Nanobody variants against phosphoribosyl-AMP cyclohydrolase

The surface this nanobody covers on phosphoribosyl-AMP cyclohydrolase from Tractidigestivibacter sp. is made of strands, a short helical turn and the loops beside them. The sequence shown may be only one domain of the protein. All structures and changes in binding here come from a computational model of the interface, and none is measured.

Target sequence: MSHSDAQYTYSGERPSPVSLPDARIRFDERGLVPVVVQQSGTGEVLMVAWSNREALERTIRTRTSWFWSRSRKEFWNKGATSGNVQQVRHVLVDCDADAIVYVVDSPGPACHTGHRSCFFREVPLA

Starting nanobody: QVQLQESGGGLVQPGGSLRLSCAASGLTFSILATGWFRQAPGKEREFVAMINRKGTYTDYADSVKGRFTISRDNGKNTVYLQMDSLKPEDTAVYYCAALRDGDRGVSNPANYDSWGQGTQVTVSS

Modelled complex:
Amino acid sequence: MSHSDAQYTYSGERPSPVSLPDARIRFDERGLVPVVVQQSGTGEVLMVAWSNREALERTIRTRTSWFWSRSRKEFWNKGATSGNVQQVRHVLVDCDADAIVYVVDSPGPACHTGHRSCFFREVPLA
Amino acid sequence: QVQLQESGGGLVQPGGSLRLSCAASGLTFSILATGWFRQAPGKEREFVAMINRKGTYTDYADSVKGRFTISRDNGKNTVYLQMDSLKPEDTAVYYCAALRDGDRGVSNPANYDSWGQGTQVTVSS
């Protein structure tokens, strides 16, 4: 078993391991949890989407990122059509267990606009 | 405009094999993925398999994993479904379909824009 020693937290601190049941993920009233997708190595935030329990389980089993579309009410696997499948290296749970990070190797654009990241627009600060 | 034409259906005994073909014409560059679906009488159309345009990603329904293989011929705009170890429950009309929007569920028939007219596969002893 090999994993990249690439820093995926800014502190360099290794996250504490937890089993999925013991993480006690707090899904919202629609059975969803937000997922932030982050590029391994650089830490760049690529996109945000939502997952239900089954999509999270599929992600862990397949090591590819699965989501639940709120509007289409369907599972989807990021990159399945483009070939730019996100290879999930780590699944991180926040301290309140109500948000998740997938740390991924993303081989191409994560945004349907063609941008590397969906966060390509900036609201200026005052 | 994308047109799809299935071929290769027929009558086969249980345990037999068939190879379905899906030939695409028209604006084939717009196709991001090709899927196979099937529909038995009185049932909803169900996902069988998909392959993306590049041939780098495939997915299968659990009921056909290990028995069916989807592939593509890069030079002919044709996708194939090799169906081995056929069972009576595989009896259905098989449709190929083209998906032209990214980041959609590939197993959801509502996401596919263009459909062939179908080819009958009958598995009976």

Numbering runs sequentially along each chain, without an antibody scheme. At the start, the binder's CDR2 lies over the target's A80–S82 turn and reaches N77 and V85, while CDR3 meets the target's R72, E74, W76 and K78. Each variant changes the binder and is compared with the baseline, the best design up to that point.

Variant 1. M50L/L99S/G102S is predicted to diminish binding sharply. In the baseline, the binder's M50 grazes target A80, and its L99 and G102 graze target T81. The variant cannot be placed reliably on the target, and such faint contacts do little to explain why. The starting design remains the baseline.

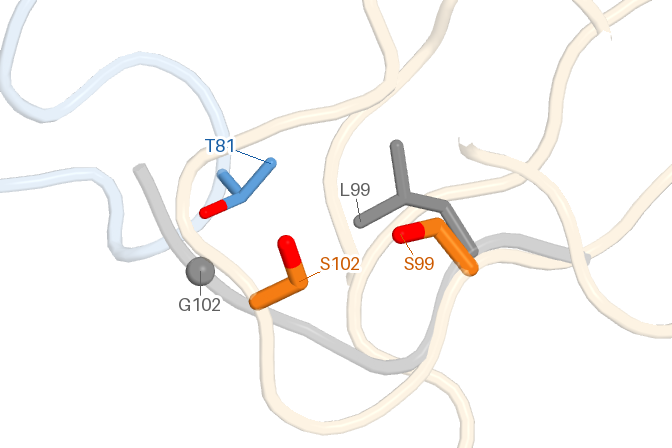
G102S and L99S beside target T81, laid onto the baseline pose, with old side chains gray, new ones orange and target residues blue. Each close-up shows one of several predicted models, with close polar atoms joined by dashes; some don't hold up in repeat predictions, and the text doesn't count them.

Variant 2. With D59I/L99I/D103N, predicted affinity is higher. In CDR2, D59 only brushed target W66, whereas I59 rests against it, plausibly because a hydrocarbon suits an indole ring better than a carboxylate does. I99 stays marginal at target T81. N103 keeps the contact with target W76 and replaces the salt bridge to K78 with a hydrogen bond, but loses a backbone bond to R72. Elsewhere, the binder's A33 and M50 settle against target T81 and A80, respectively, and its R53 gains a backbone-to-backbone hydrogen bond with T81. No single substitution can take the credit, and all three enter the baseline.

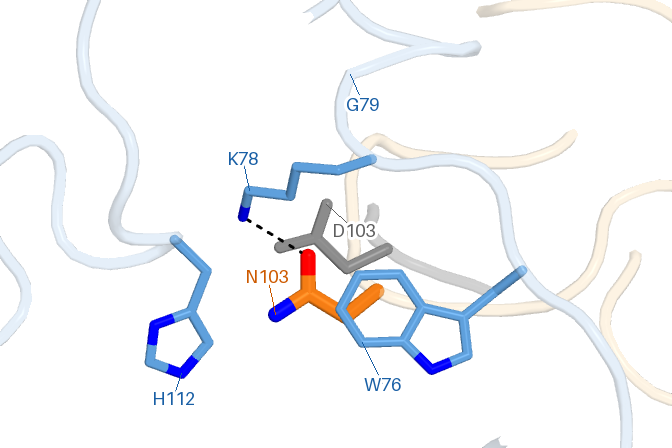
D103N with target W76, K78, G79 and H112.

Variant 3. A33R/N52H is predicted to be severely damaging. The binder's A33, in CDR1, sat against target T81, and its N52 against T81 and G83. Both replacements are bulkier and may crowd the turn, though the model finds no dependable arrangement in which to check this. The baseline stands.

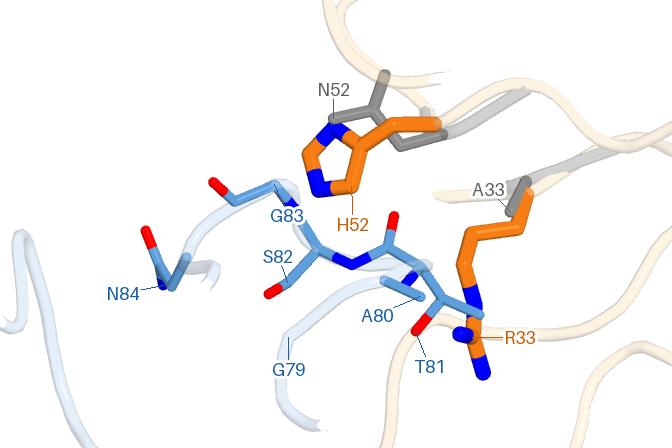
N52H and A33R overlaid on the baseline pose, near target G79 through N84.

Variant 4. For N52T/G102T, predicted affinity is much lower, and the pair is dropped. The binder's N52 lay against target T81 and G83, and G102 only skimmed T81; the new binding mode is uncertain. Threonine branches close to the backbone, which could fit poorly at 52 or restrict a bend that glycine allows at 102.

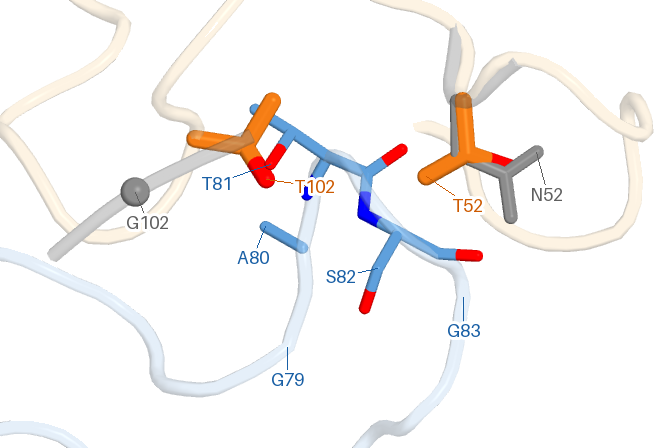
N52T and G102T overlaid on the baseline pose, near target G79 through G83.

Variant 5. G102L/N108R is predicted to diminish binding greatly, leaving no trustworthy complex. The binder's N108 formed a hydrogen bond with target E74. Arginine might seem a natural partner for glutamate, but its length could overshoot a site that asparagine reaches. Leucine also adds bulk where G102 grazed target T81, so either could be responsible. Neither is kept.

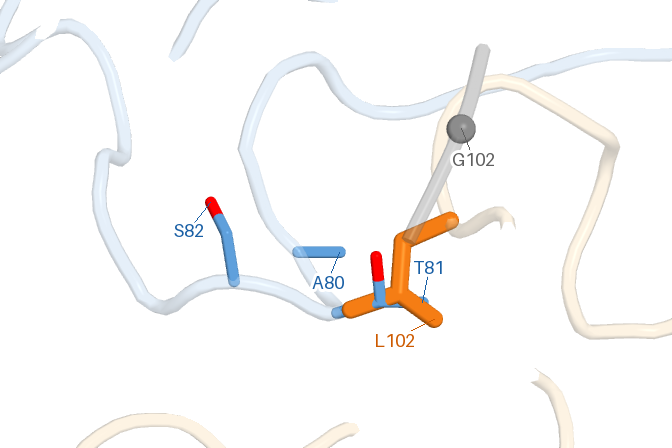
G102L overlaid on the baseline pose, beside target A80, T81 and S82.

Variant 6. Y57F/D101F is predicted to be highly damaging and is set aside. In the baseline, the binder's Y57 hydrogen-bonds to target N77 and leans on A80 and V85, while its D101 hydrogen-bonds to target T81 and the S82 backbone. Phenylalanine has no polar side-chain group to offer at either position, which may be why the variant finds no convincing fit.

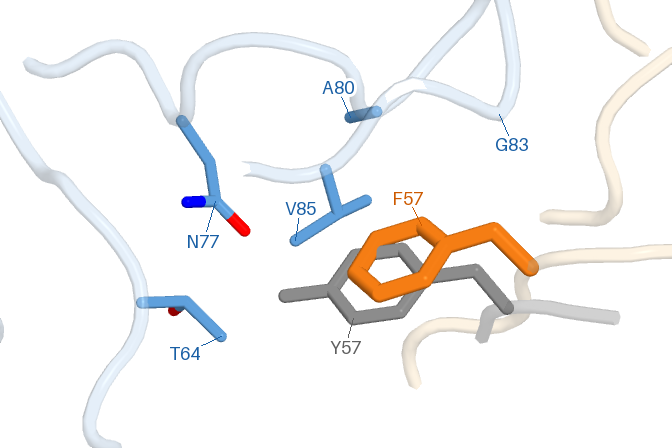
Y57F with target T64, N77, A80, G83 and V85.

Variant 7. With R53Q/R100L, predicted affinity is far lower. The binder's R53 made a backbone hydrogen bond with target T81, which R100 only brushed; neither replacement holds a lasting contact. The binder's K54 gains a bond to the target's S82 backbone and its Y57 one to T64, but A33 and D101 lose their hold on target T81. The binder seems to shift away from that threonine, with the new bonds failing to compensate. The baseline is unchanged.

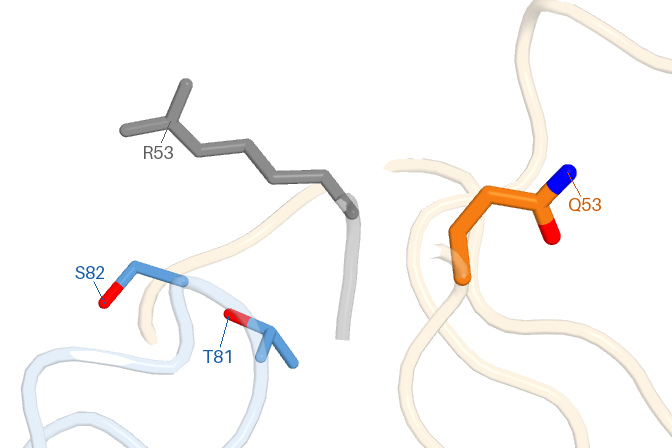
R53Q with target T81 and S82.

Variant 8. N52D/R100E is predicted to boost binding. The binder's D52 retains asparagine's contacts with target T81 and G83 and adds S82. Its neighbor K54 now lies against target G83 and hydrogen-bonds to N84. E100, like the arginine before it, hardly reaches target T81. Aspartate preserves asparagine's shape, and its charge may help organize CDR2 beside the binder's R53 and K54, though the two substitutions' effects cannot be separated. Both join the baseline.

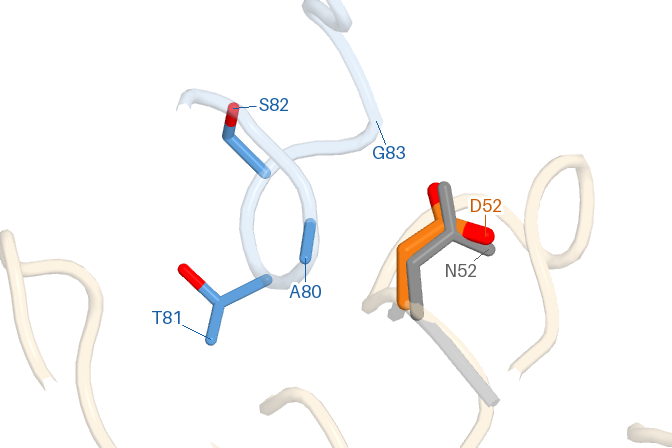
N52D with target A80, T81, S82 and G83.

Variant 9. G102V/N103S/R104D is predicted to diminish binding steeply and is discarded. The binder's R104 lay against target R72 despite their shared positive charge, so aspartate looks attractive on charge alone. However, it shortens that side chain, serine may fall short of the target's W76 and K78 where N103 reached them, and valine stiffens position 102. With no reliable placement, the cause remains open.

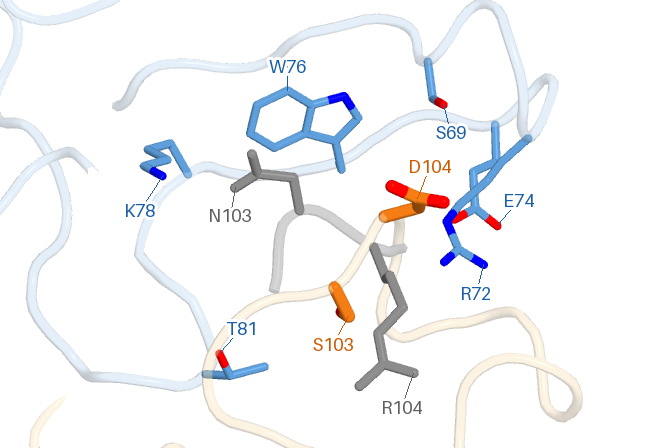
R104D and N103S overlaid on the baseline pose, near target R72, E74, W76 and K78.

Variant 10. Predicted affinity is much lower for Y57L/N111K, so the baseline holds. Leucine cannot reproduce the hydrogen bond from the binder's Y57 to target N77. The binder's N111 bonded to both target R72 and E74, as an amide can by accepting and donating hydrogen bonds. Lysine only donates and could repel R72. Either change might account for the lack of a well-defined complex.

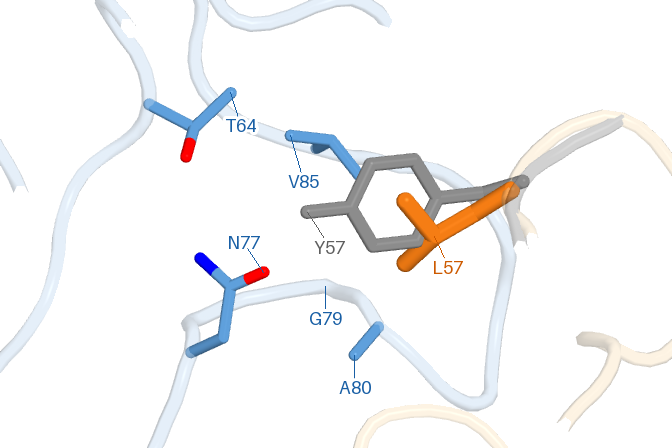
Y57L overlaid on the baseline pose, near target T64, N77, A80 and V85.

Variant 11. A33D/N103E is predicted to be very damaging and is not retained. Glutamate could in principle pair with target K78, but it is longer than the binder's N103, which also fitted against target W76. Aspartate at 33 puts a charge where a methyl group met target T81. Both are plausible costs, although the variant's position is too uncertain to show them.

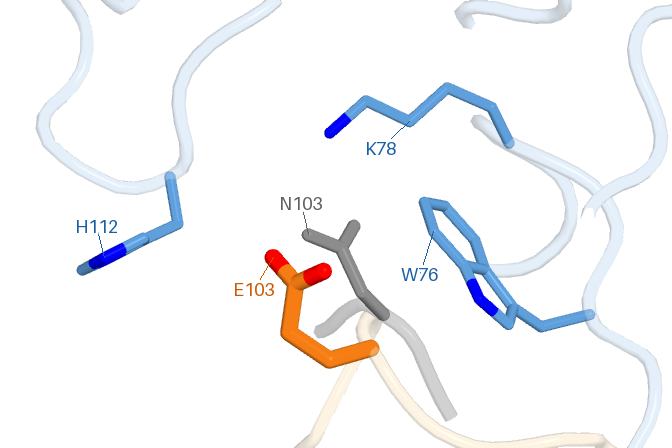
N103E overlaid on the baseline pose, near target W76, K78 and H112.

Variant 12. A33D/G105M is predicted to diminish binding drastically, again with no credible arrangement, and is rejected. The binder's G105 bonded through its backbone to target E74, and a methionine side chain may obstruct that close approach. A33D once more alters the contact with target T81, making it a suspect, but not an isolated cause.

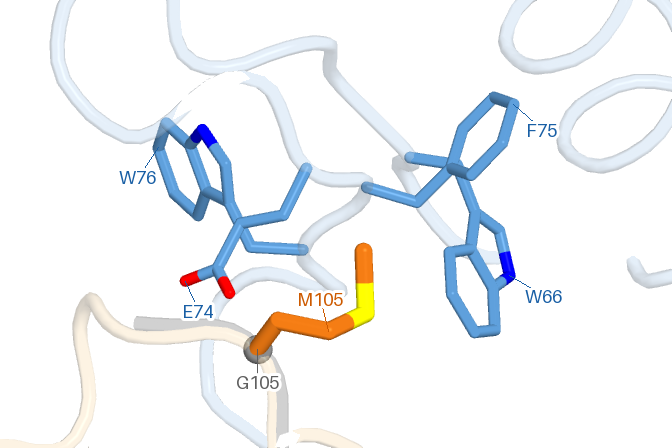
G105M overlaid on the baseline pose, near target W66, E74, F75 and W76.

Variant 13. For A33F/M50I, predicted affinity is far lower, and the baseline stays. The binder's A33 met target T81, while M50 lightly touched A80 and T81. No dependable fit emerges. Basic, acidic and aromatic replacements at 33 have now all appeared in poorly ranked variants, which suggests limited room there, though each came with another substitution.

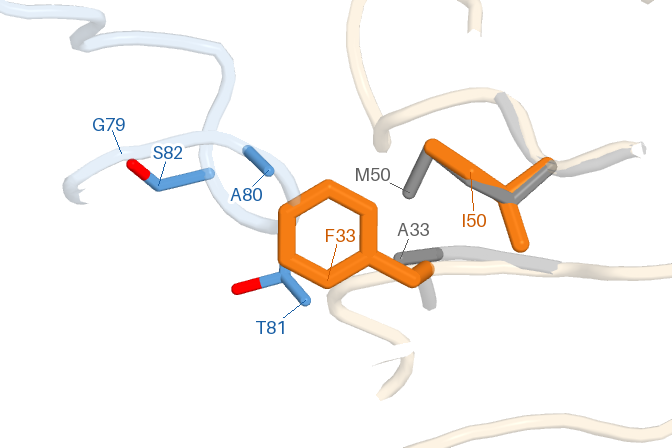
A33F and M50I overlaid on the baseline pose, near target G79 through S82.

Variant 14. R53H/Y57I/G102L is predicted to be strongly damaging and is left behind. The binder's R53 bonded to the backbone of target T81 and rested on S82. Isoleucine lacks both the ring and the hydroxyl with which the binder's Y57 engaged target N77, A80 and V85, and leucine again replaces glycine near target T81. Any of these could explain why the model cannot settle on a complex.

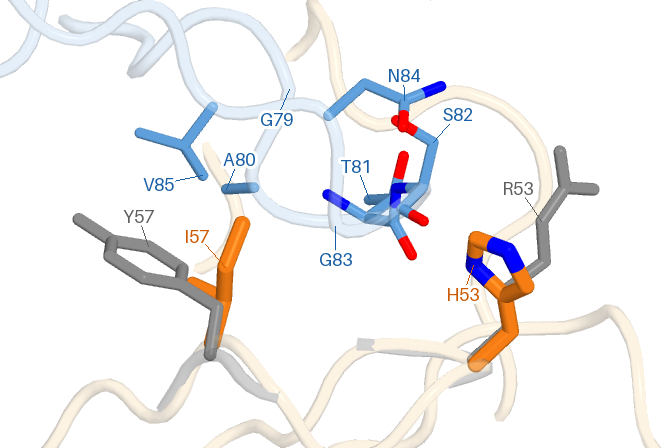
Y57I and R53H overlaid on the baseline pose, near target G79 through V85.

Variant 15. T56L/D101Y/G102L is predicted to diminish binding heavily, and none of it carries forward. The binder's T56 and G102 only grazed target G83 and T81, respectively, but D101 hydrogen-bonded to T81 and lay against S82. Tyrosine can form hydrogen bonds, yet its hydroxyl sits much farther out. Added bulk around the turn may be why the binding mode becomes uncertain.

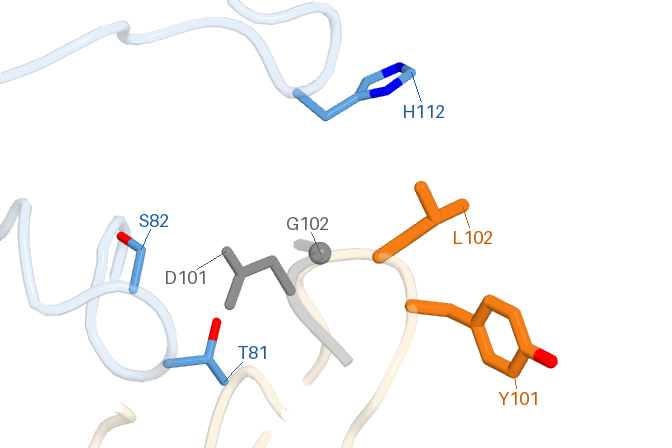
D101Y and G102L overlaid on the baseline pose, near target T81, S82 and H112.

Variant 16. With D52G/N111V, predicted affinity is much lower, and the baseline is kept. Glycine removes the binder side chain that spanned target T81, S82 and G83, while valine cannot replace N111's hydrogen bonds to target R72 and E74. The model offers no secure placement, perhaps because both ends of the interface are disturbed together.

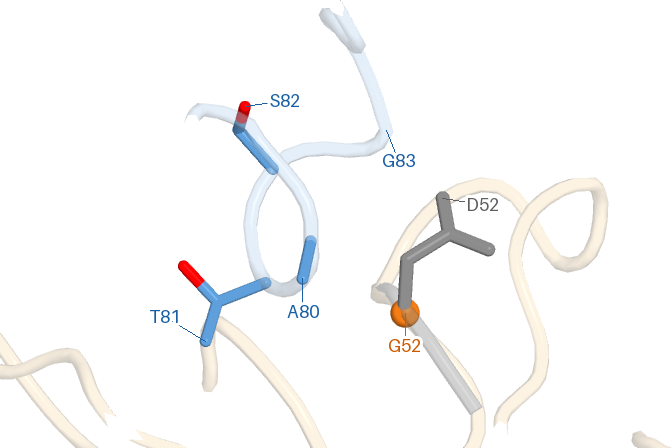
D52G with target A80, T81, S82 and G83.

The best design overall is variant 8, carrying N52D/D59I/L99I/D103N/R100E. Its predicted binding is far better than the starting design's, although confidence in the modelled interface is moderate.

Final nanobody: QVQLQESGGGLVQPGGSLRLSCAASGLTFSILATGWFRQAPGKEREFVAMIDRKGTYTIYADSVKGRFTISRDNGKNTVYLQMDSLKPEDTAVYYCAAIEDGNRGVSNPANYDSWGQGTQVTVSS

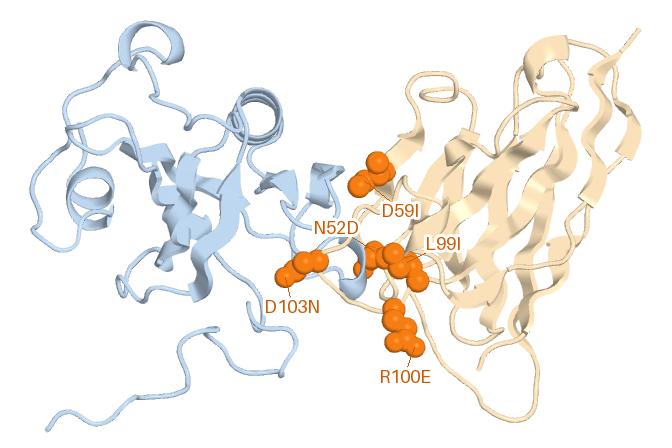
The final complex, with the target pale blue, the binder pale orange and side chains that differ from the start as orange spheres.

The predictions favor a close fit around the target's T81 and the turn that holds it. On the binder, that means a small A33, a compact acidic D52, the backbone bond from R53, a nonpolar I99 and a short hydrogen-bonding D101. Beside the turn, the favored design offers K54 to target G83 and N84, the ring and hydroxyl of Y57 to target N77, A80 and V85, and a hydrophobic I59 to target W66.

At the target's charged patch, the predictions favor neutral hydrogen-bonding groups: the binder's N103 for K78 and the adjacent W76, its N108 and G105 backbone for E74, and its N111 for both R72 and E74. They disfavor variants that add bulk at binder positions 33, 101 or 105, replace G102 or Y57, or exchange these asparagines for charged residues, even when the charge looks complementary. Because every variant combines substitutions, these preferences are inferences from groups of changes.